# Mutating a nanobody against a DUF2958 domain protein

A binder at this site on a DUF2958 domain-containing protein from Flavobacteriaceae faced a mixed chemical problem. It had to cover aromatic and aliphatic side chains spread over strands, loops and a helix, while accommodating the acidic groups and polar backbone among them.

Target sequence: MKLITQHLTNRFDQIGNQSEIENPLIIAKFFNPGGAGTWYATEYNPETKICYGYVTGLAYDEWGTFSIDELETVQLPFGLSIERDIHFDEIHFKELMQKKRLNELPKKDLQQDKNQGLERS

Starting nanobody (VHH) sequence: QVQLQESGGGLVQPGGSLRLSCAASGDISRFEAMGWYRQSPGKQRELVATIEAGGLTFHVYSVKGRFTISRENAKNAWYLQMNSLKPEDTGVYYCHAMDLAGRVSWGQGTQVTVSS

Predicted structure:
Amino acid sequence: MKLITQHLTNRFDQIGNQSEIENPLIIAKFFNPGGAGTWYATEYNPETKICYGYVTGLAYDEWGTFSIDELETVQLPFGLSIERDIHFDEIHFKELMQKKRLNELPKKDLQQDKNQGLERS
Amino acid sequence: QVQLQESGGGLVQPGGSLRLSCAASGDISRFEAMGWYRQSPGKQRELVATIEAGGLTFHVYSVKGRFTISRENAKNAWYLQMNSLKPEDTGVYYCHAMDLAGRVSWGQGTQVTVSS
């Protein structure tokens, strides 16, 4: 799957370098639809196809660089591949992390609440 | 248990290059992730670079454009090519691997010293 469109290339160029920005804007999100791994991109170099951003859900959660070419070549089980989240709206990093934390809590709480609710009812 | 052994460290001048190697005692195709960490004097051990089972690489920003992780499955080894070395890169470099069960293996470390 092609992960970077011309629109995204133009948007990354418009925003430019964010390395000195304390709370950078996340412009794109790529993810493993069958497992762990999410790549949040704040910068993209179309000549090298290297992104800078924040990577989560693997053996690390860290800021660094990753390759769009490498992501596009991943072959996952059942014919899946790394996908771009086409519904992702740009969001600043700190706001994203707060929102992500809240969304993860309801799924775990719902399962525990179902068990506790059955016992209470 | 898989054993990991680093080699290739040493003393080098600023701007120089080194290539670190990590040799595994077993088949590295079983690892979910392989990588390099470093520990500078007086600092905590920090991630430098990783390579995933599917070939995906990741490098921390401080080594962008200077360091490159790679692997050779046939040799059960992975590497860190370090170019344009700076005194700030001085430290003990450890290879690191995690298998599909989440078990972690570490090498004993190799010293890299960047000094004029």

Numbering is sequential along each chain and follows no antibody scheme. All structures and binding effects were predicted by a model, and experiments might show something different.

In the starting complex, binder CDR2 lay against the target's strands and reached the helix at target E70 and L71, with further contacts from the framework and CDR3. In each round, a script mutated the running best and the variant was compared with it.

## Round 1: L56I

Binder L56, in CDR2, rested against target W39, E70, L71 and V74. The predicted effect of isoleucine was positive, and it was carried forward. I56 kept the hydrophobic partners but no longer touched E70. A β-branched side chain may have fitted this patch better.

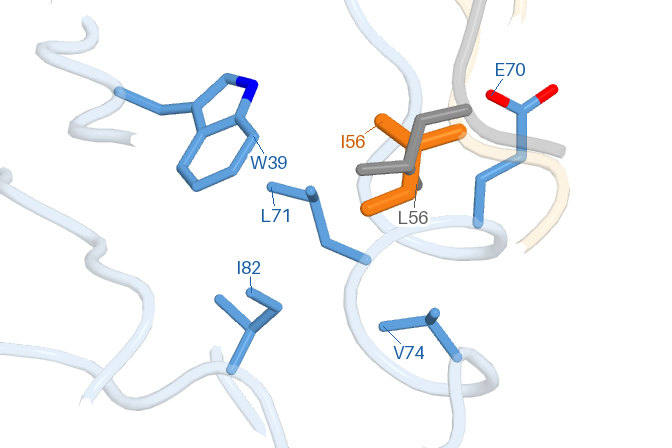
L56I near target W39, E70, L71, V74 and I82, with the old side chain gray, the new one orange and target residues blue. Throughout, dashed lines are the polar contacts of just the one model drawn; the discussion ignores those that don't recur across predictions.

## Round 2: A33V

Binder A33, in CDR1, had no stable contact with the target. Valine had a positive predicted effect and joined the running best. V33 reached target L58, and binder T50 gained a hydrogen bond to target Y60. The added methyl groups may have helped seat the loop bearing these target residues.

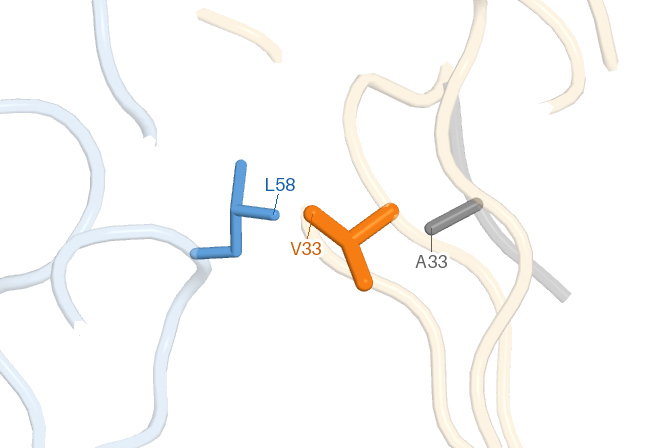
A33V beside target L58.

## Round 3: F58W

Binder F58, in CDR2, lay against target V55, Y60, E62, W63 and G64. With tryptophan, the predicted effect was strongly negative, and the running best stood. The variant could not be placed reliably on the target, perhaps because the indole was too large for the space.

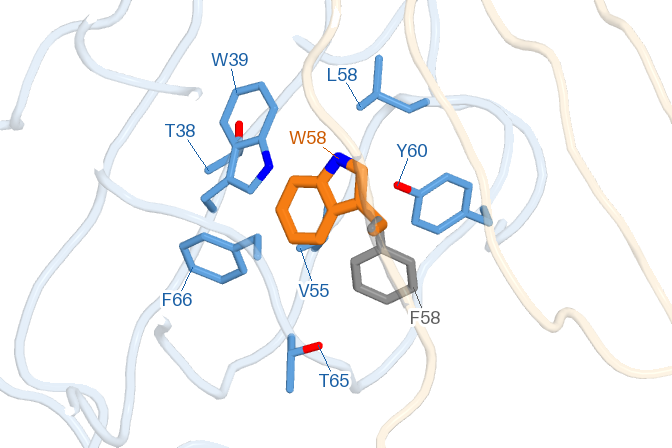
F58W overlaid on the earlier pose, near target W39, V55, L58 and Y60.

## Round 4: F58L

Leucine replaced the same binder ring, which spanned target V55, Y60 and the strand from E62 to G64. The predicted effect was negative, so phenylalanine stayed. L58 still met V55, Y60 and G64 but lost E62 and W63, suggesting that a smaller aliphatic group could not cover the strand as the flat ring did.

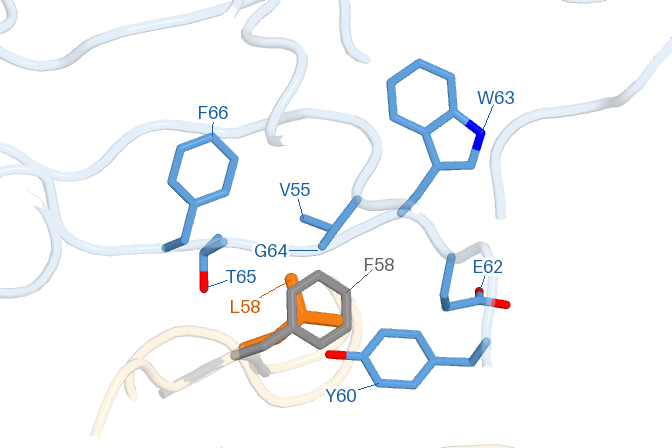
F58L among target V55, Y60, E62, W63 and G64.

## Round 5: E32L

Binder E32, in CDR1, lacked a consistent target partner. Changing it to leucine had a strongly negative predicted effect, and the mutation was dropped. No dependable binding pose emerged, a result that the glutamate's contacts did not explain.

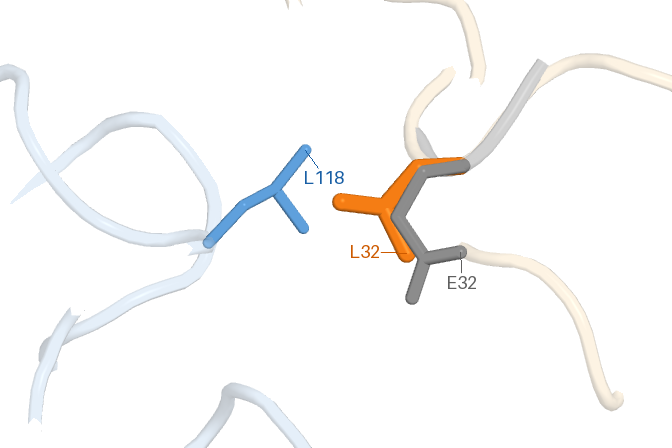
E32L overlaid on the earlier pose, with target L118.

## Round 6: F58H

Histidine took the place of binder F58, the ring contacting target V55, Y60 and E62 through G64. The predicted effect was strongly negative, and F58 was retained. The model gave no trustworthy arrangement of the complex. Although aromatic, imidazole is smaller and more polar than phenyl and probably matched this surface poorly.

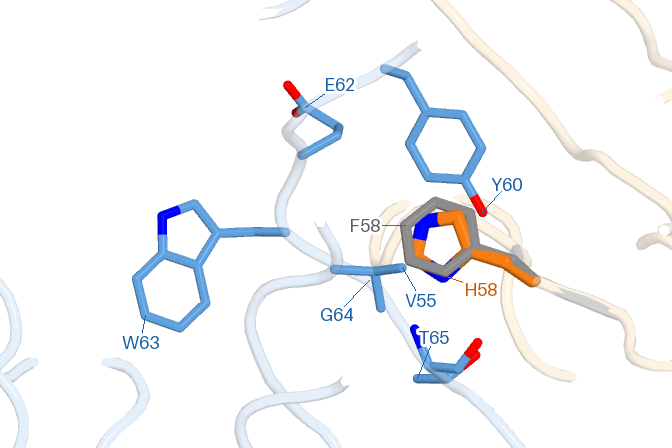
F58H superimposed on the earlier pose, near target V55, Y60, E62 and W63.

## Round 7: I56N + T57I

In the running best, binder I56 touched target W39, L71, V74 and also I82, while binder T57 packed against target E70 and hydrogen-bonded to it through backbone and side chain. Together, I56N + T57I had a strongly negative predicted effect, and neither was kept. The pose became uncertain. The pair put an amide on a hydrophobic patch and removed a hydroxyl beside a carboxylate, and either change could have been responsible.

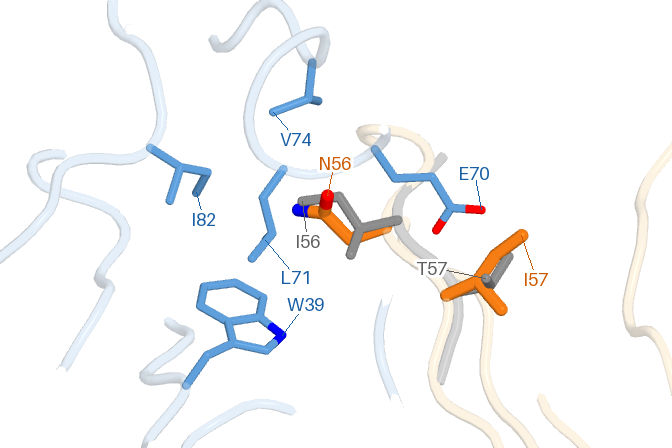
I56N + T57I overlaid on the earlier pose, with target W39, E70, L71, V74 and I82.

## Round 8: G102R

Binder G102, in CDR3, made no persistent target contact. For arginine the predicted effect was positive, and the variant became the running best. R102 only grazed target A59, which hardly explained the gain. Longer-range attraction to the site's acidic residues or a less flexible CDR3 may have contributed.

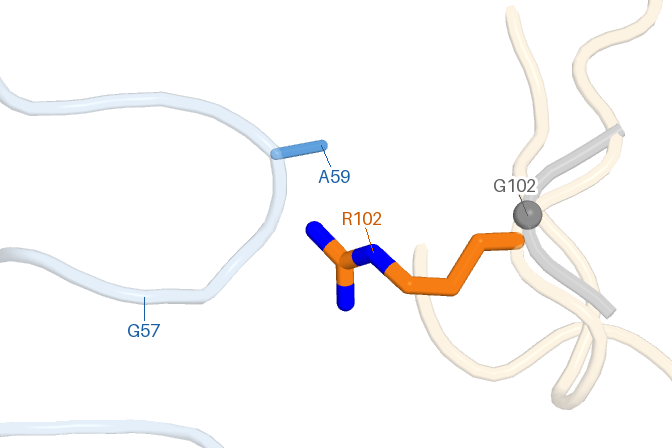
G102R near target G57 and A59.

## Round 9: E32P + F58N

Binder E32 now brushed target A36, and binder F58 still covered target V55, Y60 and E62 through G64. Introducing proline and asparagine, respectively, gave a strongly negative predicted effect and left the running best unchanged. No reliable pose was found. Proline may have distorted CDR1, and asparagine lacked the ring's nonpolar face, but their contributions could not be separated.

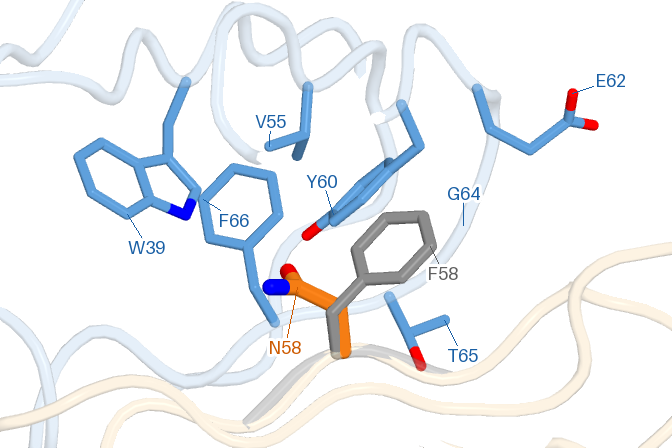
F58N overlaid on the earlier pose, near target V55, Y60, E62 and G64.

## Round 10: T57N

Asparagine replaced binder T57, which engaged target E70 through packing and hydrogen bonds. The predicted effect was strongly negative, so threonine remained. N57 preserved the packing and the backbone hydrogen bond but lost the side-chain bond. The longer amide apparently could not present a donor where the hydroxyl had.

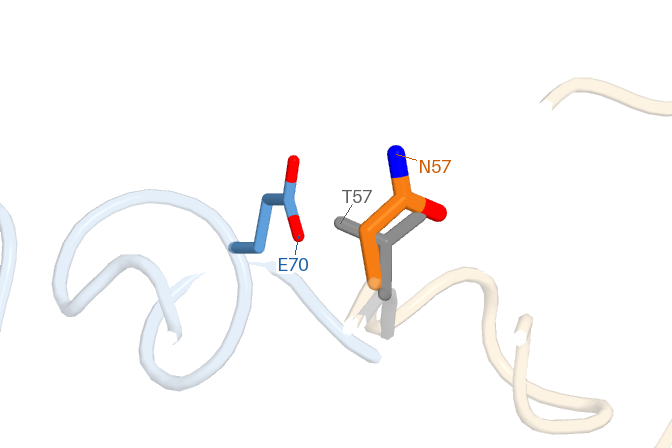
T57N beside target E70.

## Round 11: F58L

F58L recurred, now in a binder carrying R102, with F58 still against target V55, Y60 and E62 through G64. This time the negative predicted effect was large, and leucine was again discarded. As in round 4, contact with E62 and W63 disappeared, although the contacts did not show why the penalty was greater.

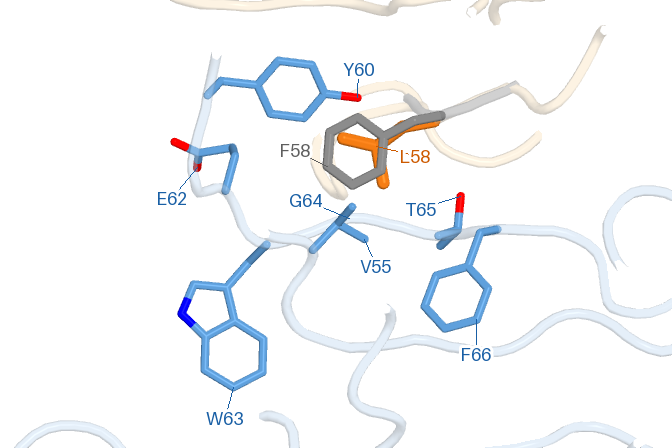
F58L with target V55, Y60, E62, W63 and G64.

## Round 12: F58W

F58W was also repeated in the R102 background, replacing the binder's phenyl ring beside target V55, Y60 and E62 through G64. Its predicted effect was again strongly negative, and it was not adopted. The complex had no well-defined pose, consistent with a size limit at this position.

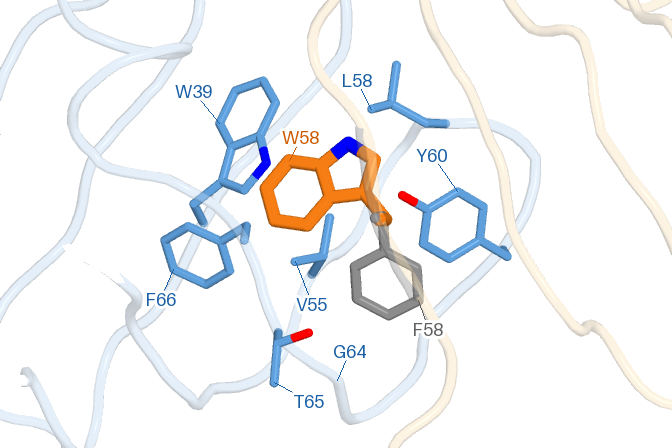
F58W superimposed on the earlier pose, among target W39, V55, Y60 and G64.

## Round 13: V33F

Binder V33 leaned on target L58. Enlarging it to phenylalanine had a negative predicted effect, and valine was kept. F33 touched target A59 as well as L58, but binder I56 lost contact with target I82. Extra bulk at this loop may have disturbed the fit elsewhere.

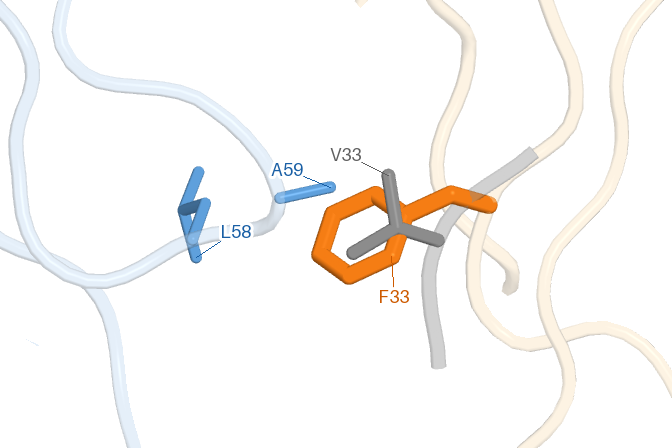
V33F next to target L58 and A59.

## Round 14: H59Y

Binder H59, in CDR2, hydrogen-bonded to target T65, including a link between their backbones. The predicted effect of tyrosine was strongly negative, and histidine stayed. The pose shifted, Y59 found no stable partner, and binder T57 stopped packing against target E70. The larger side chain may have been incompatible with the alignment that backbone pairing required.

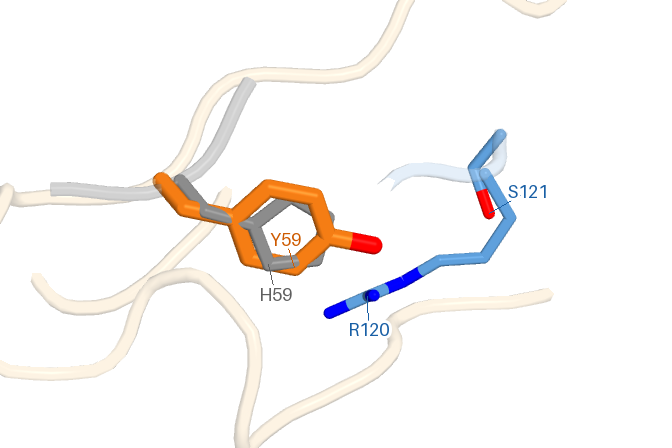
H59Y with the old binder overlaid on the new pose, showing target R120 and S121.

## Round 15: F58Q + H59E

These mutations changed both the binder ring lying on target V55, Y60 and E62 through G64, and its neighbour bonded to target T65. Their joint predicted effect was strongly negative, and both were discarded. The binder could not be positioned with confidence. Losing F58 was a plausible cause given earlier rounds, but the new negative charge could also have mattered.

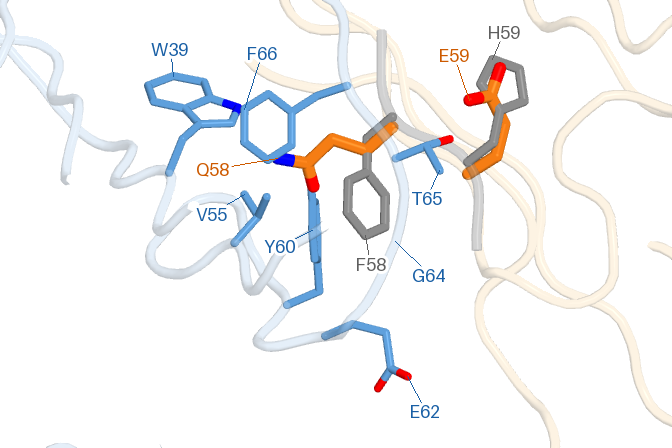
F58Q + H59E overlaid on the earlier pose, near target V55, Y60, E62 and T65.

## Round 16: I56V + M98V

Binder I56 contacted target W39, L71, V74 and I82, and binder M98, in CDR3, contacted target A59. With valine at both positions the predicted effect was positive, and the pair entered the running best. V56 kept W39 and L71, gave up V74 and I82, and picked up E70, while V98 stayed on A59. Compact side chains may have packed with less loss of flexibility, though neither mutation could be credited alone.

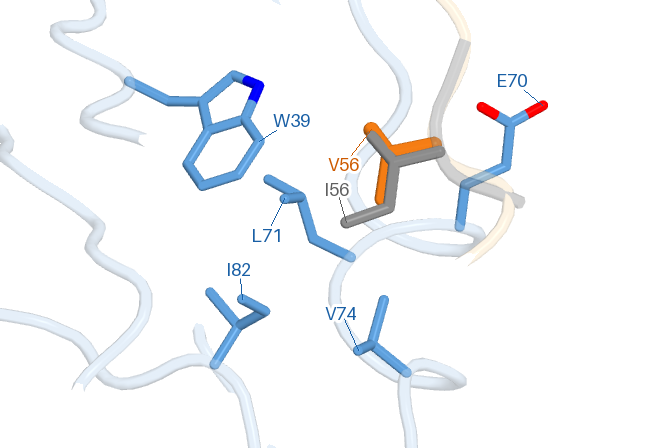
I56V among target W39, E70, L71, V74 and I82.

## Round 17: E32V

Binder E32 by now made glancing contact with target A36, G57 and L58. Valine produced a strongly negative predicted effect and was not carried forward. As with leucine, no convincing pose resulted. Such light contacts explained little, though the glutamate may have supported the shape or solvation of CDR1.

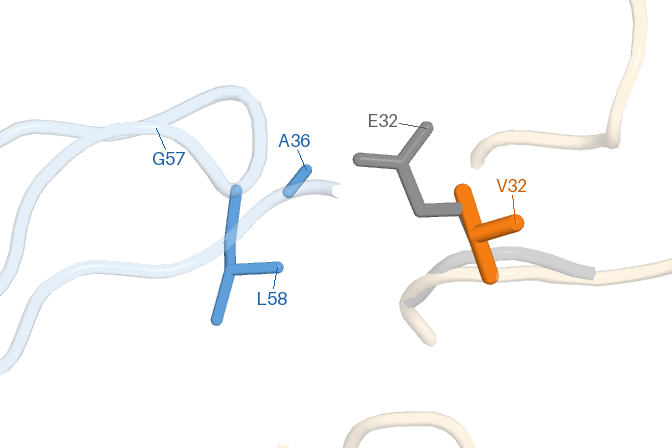
E32V overlaid on the earlier pose, with target A36, G57 and L58.

## Round 18: R102I

Binder R102 had settled against target A59 in the running best. When it became isoleucine, the predicted effect was strongly negative, so arginine was retained. The variant's placement was unresolved. This suggested that arginine offered charge or reach, beyond simply replacing a flexible glycine.

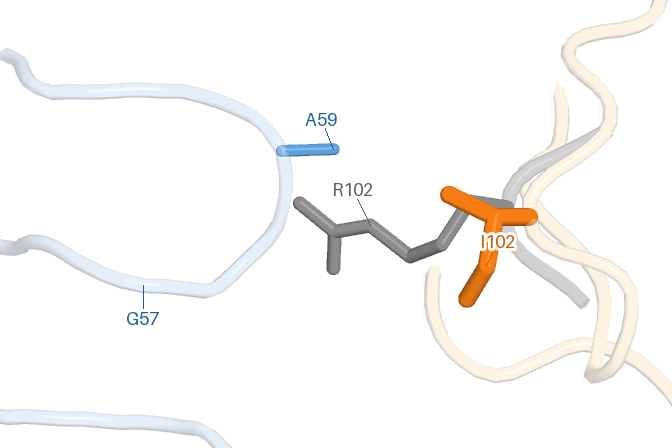
R102I superimposed on the earlier pose, near target G57 and A59.

## Round 19: T57S

Serine removed the methyl group of binder T57, which packed and hydrogen-bonded against target E70. The predicted effect was about neutral, and the running best kept threonine. S57 lost the packing but maintained the hydrogen bonding. Taken with T57N, this implied that the hydroxyl mattered more than the methyl.

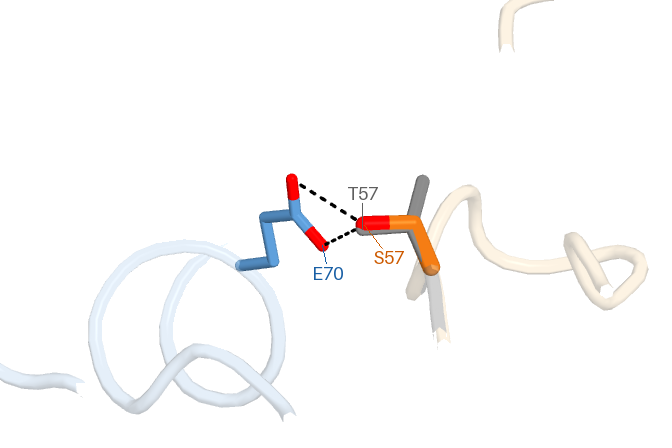
T57S beside target E70.

## What the predictions favored

The best design overall carried A33V + L56V + M98V + G102R. Relative to the start, the predicted effect was strongly positive, and the interface was modelled with confidence.

Final sequence: QVQLQESGGGLVQPGGSLRLSCAASGDISRFEVMGWYRQSPGKQRELVATIEAGGVTFHVYSVKGRFTISRENAKNAWYLQMNSLKPEDTGVYYCHAVDLARRVSWGQGTQVTVSS

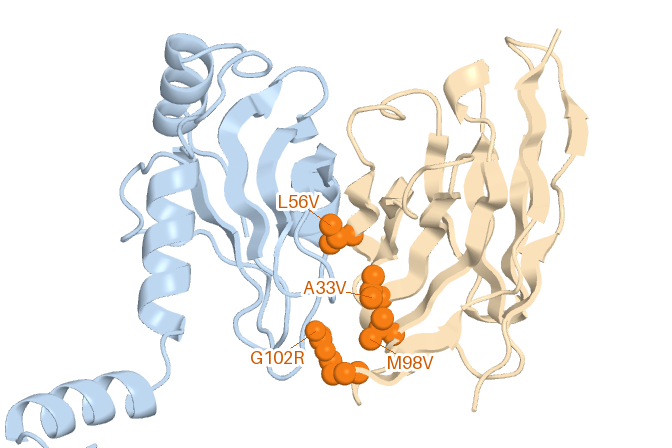
The final complex, with the target pale blue, the binder pale orange and side chains that differ from the start as orange spheres.

Binder positions 56 to 59 formed the core of the modelled interface. The predictions favored a compact, β-branched hydrophobe at 56 against target W39 and L71, and a small hydroxyl side chain at 57 for target E70. They preferred phenylalanine at 58, over target V55, Y60 and the adjoining strand, to every alternative tried, and histidine at 59, where the backbone paired with target T65.

Around this core, they favored valine at binder 33, although its contact with target L58 was not a steady feature of the final complex, and arginine at 102 beside target A59. Valine was accommodated at 98 but never tested alone. Binder L47, T50, E52, Y61 and K64 also contacted the target and were never varied.

The predictions argued against larger, smaller or more polar replacements for binder F58, loss of the hydroxyl at 57, and bulky aromatics at 33 or 59. They also disfavored aliphatic replacements for binder E32 and R102, charged residues that appeared to matter more than their sparse contacts suggested.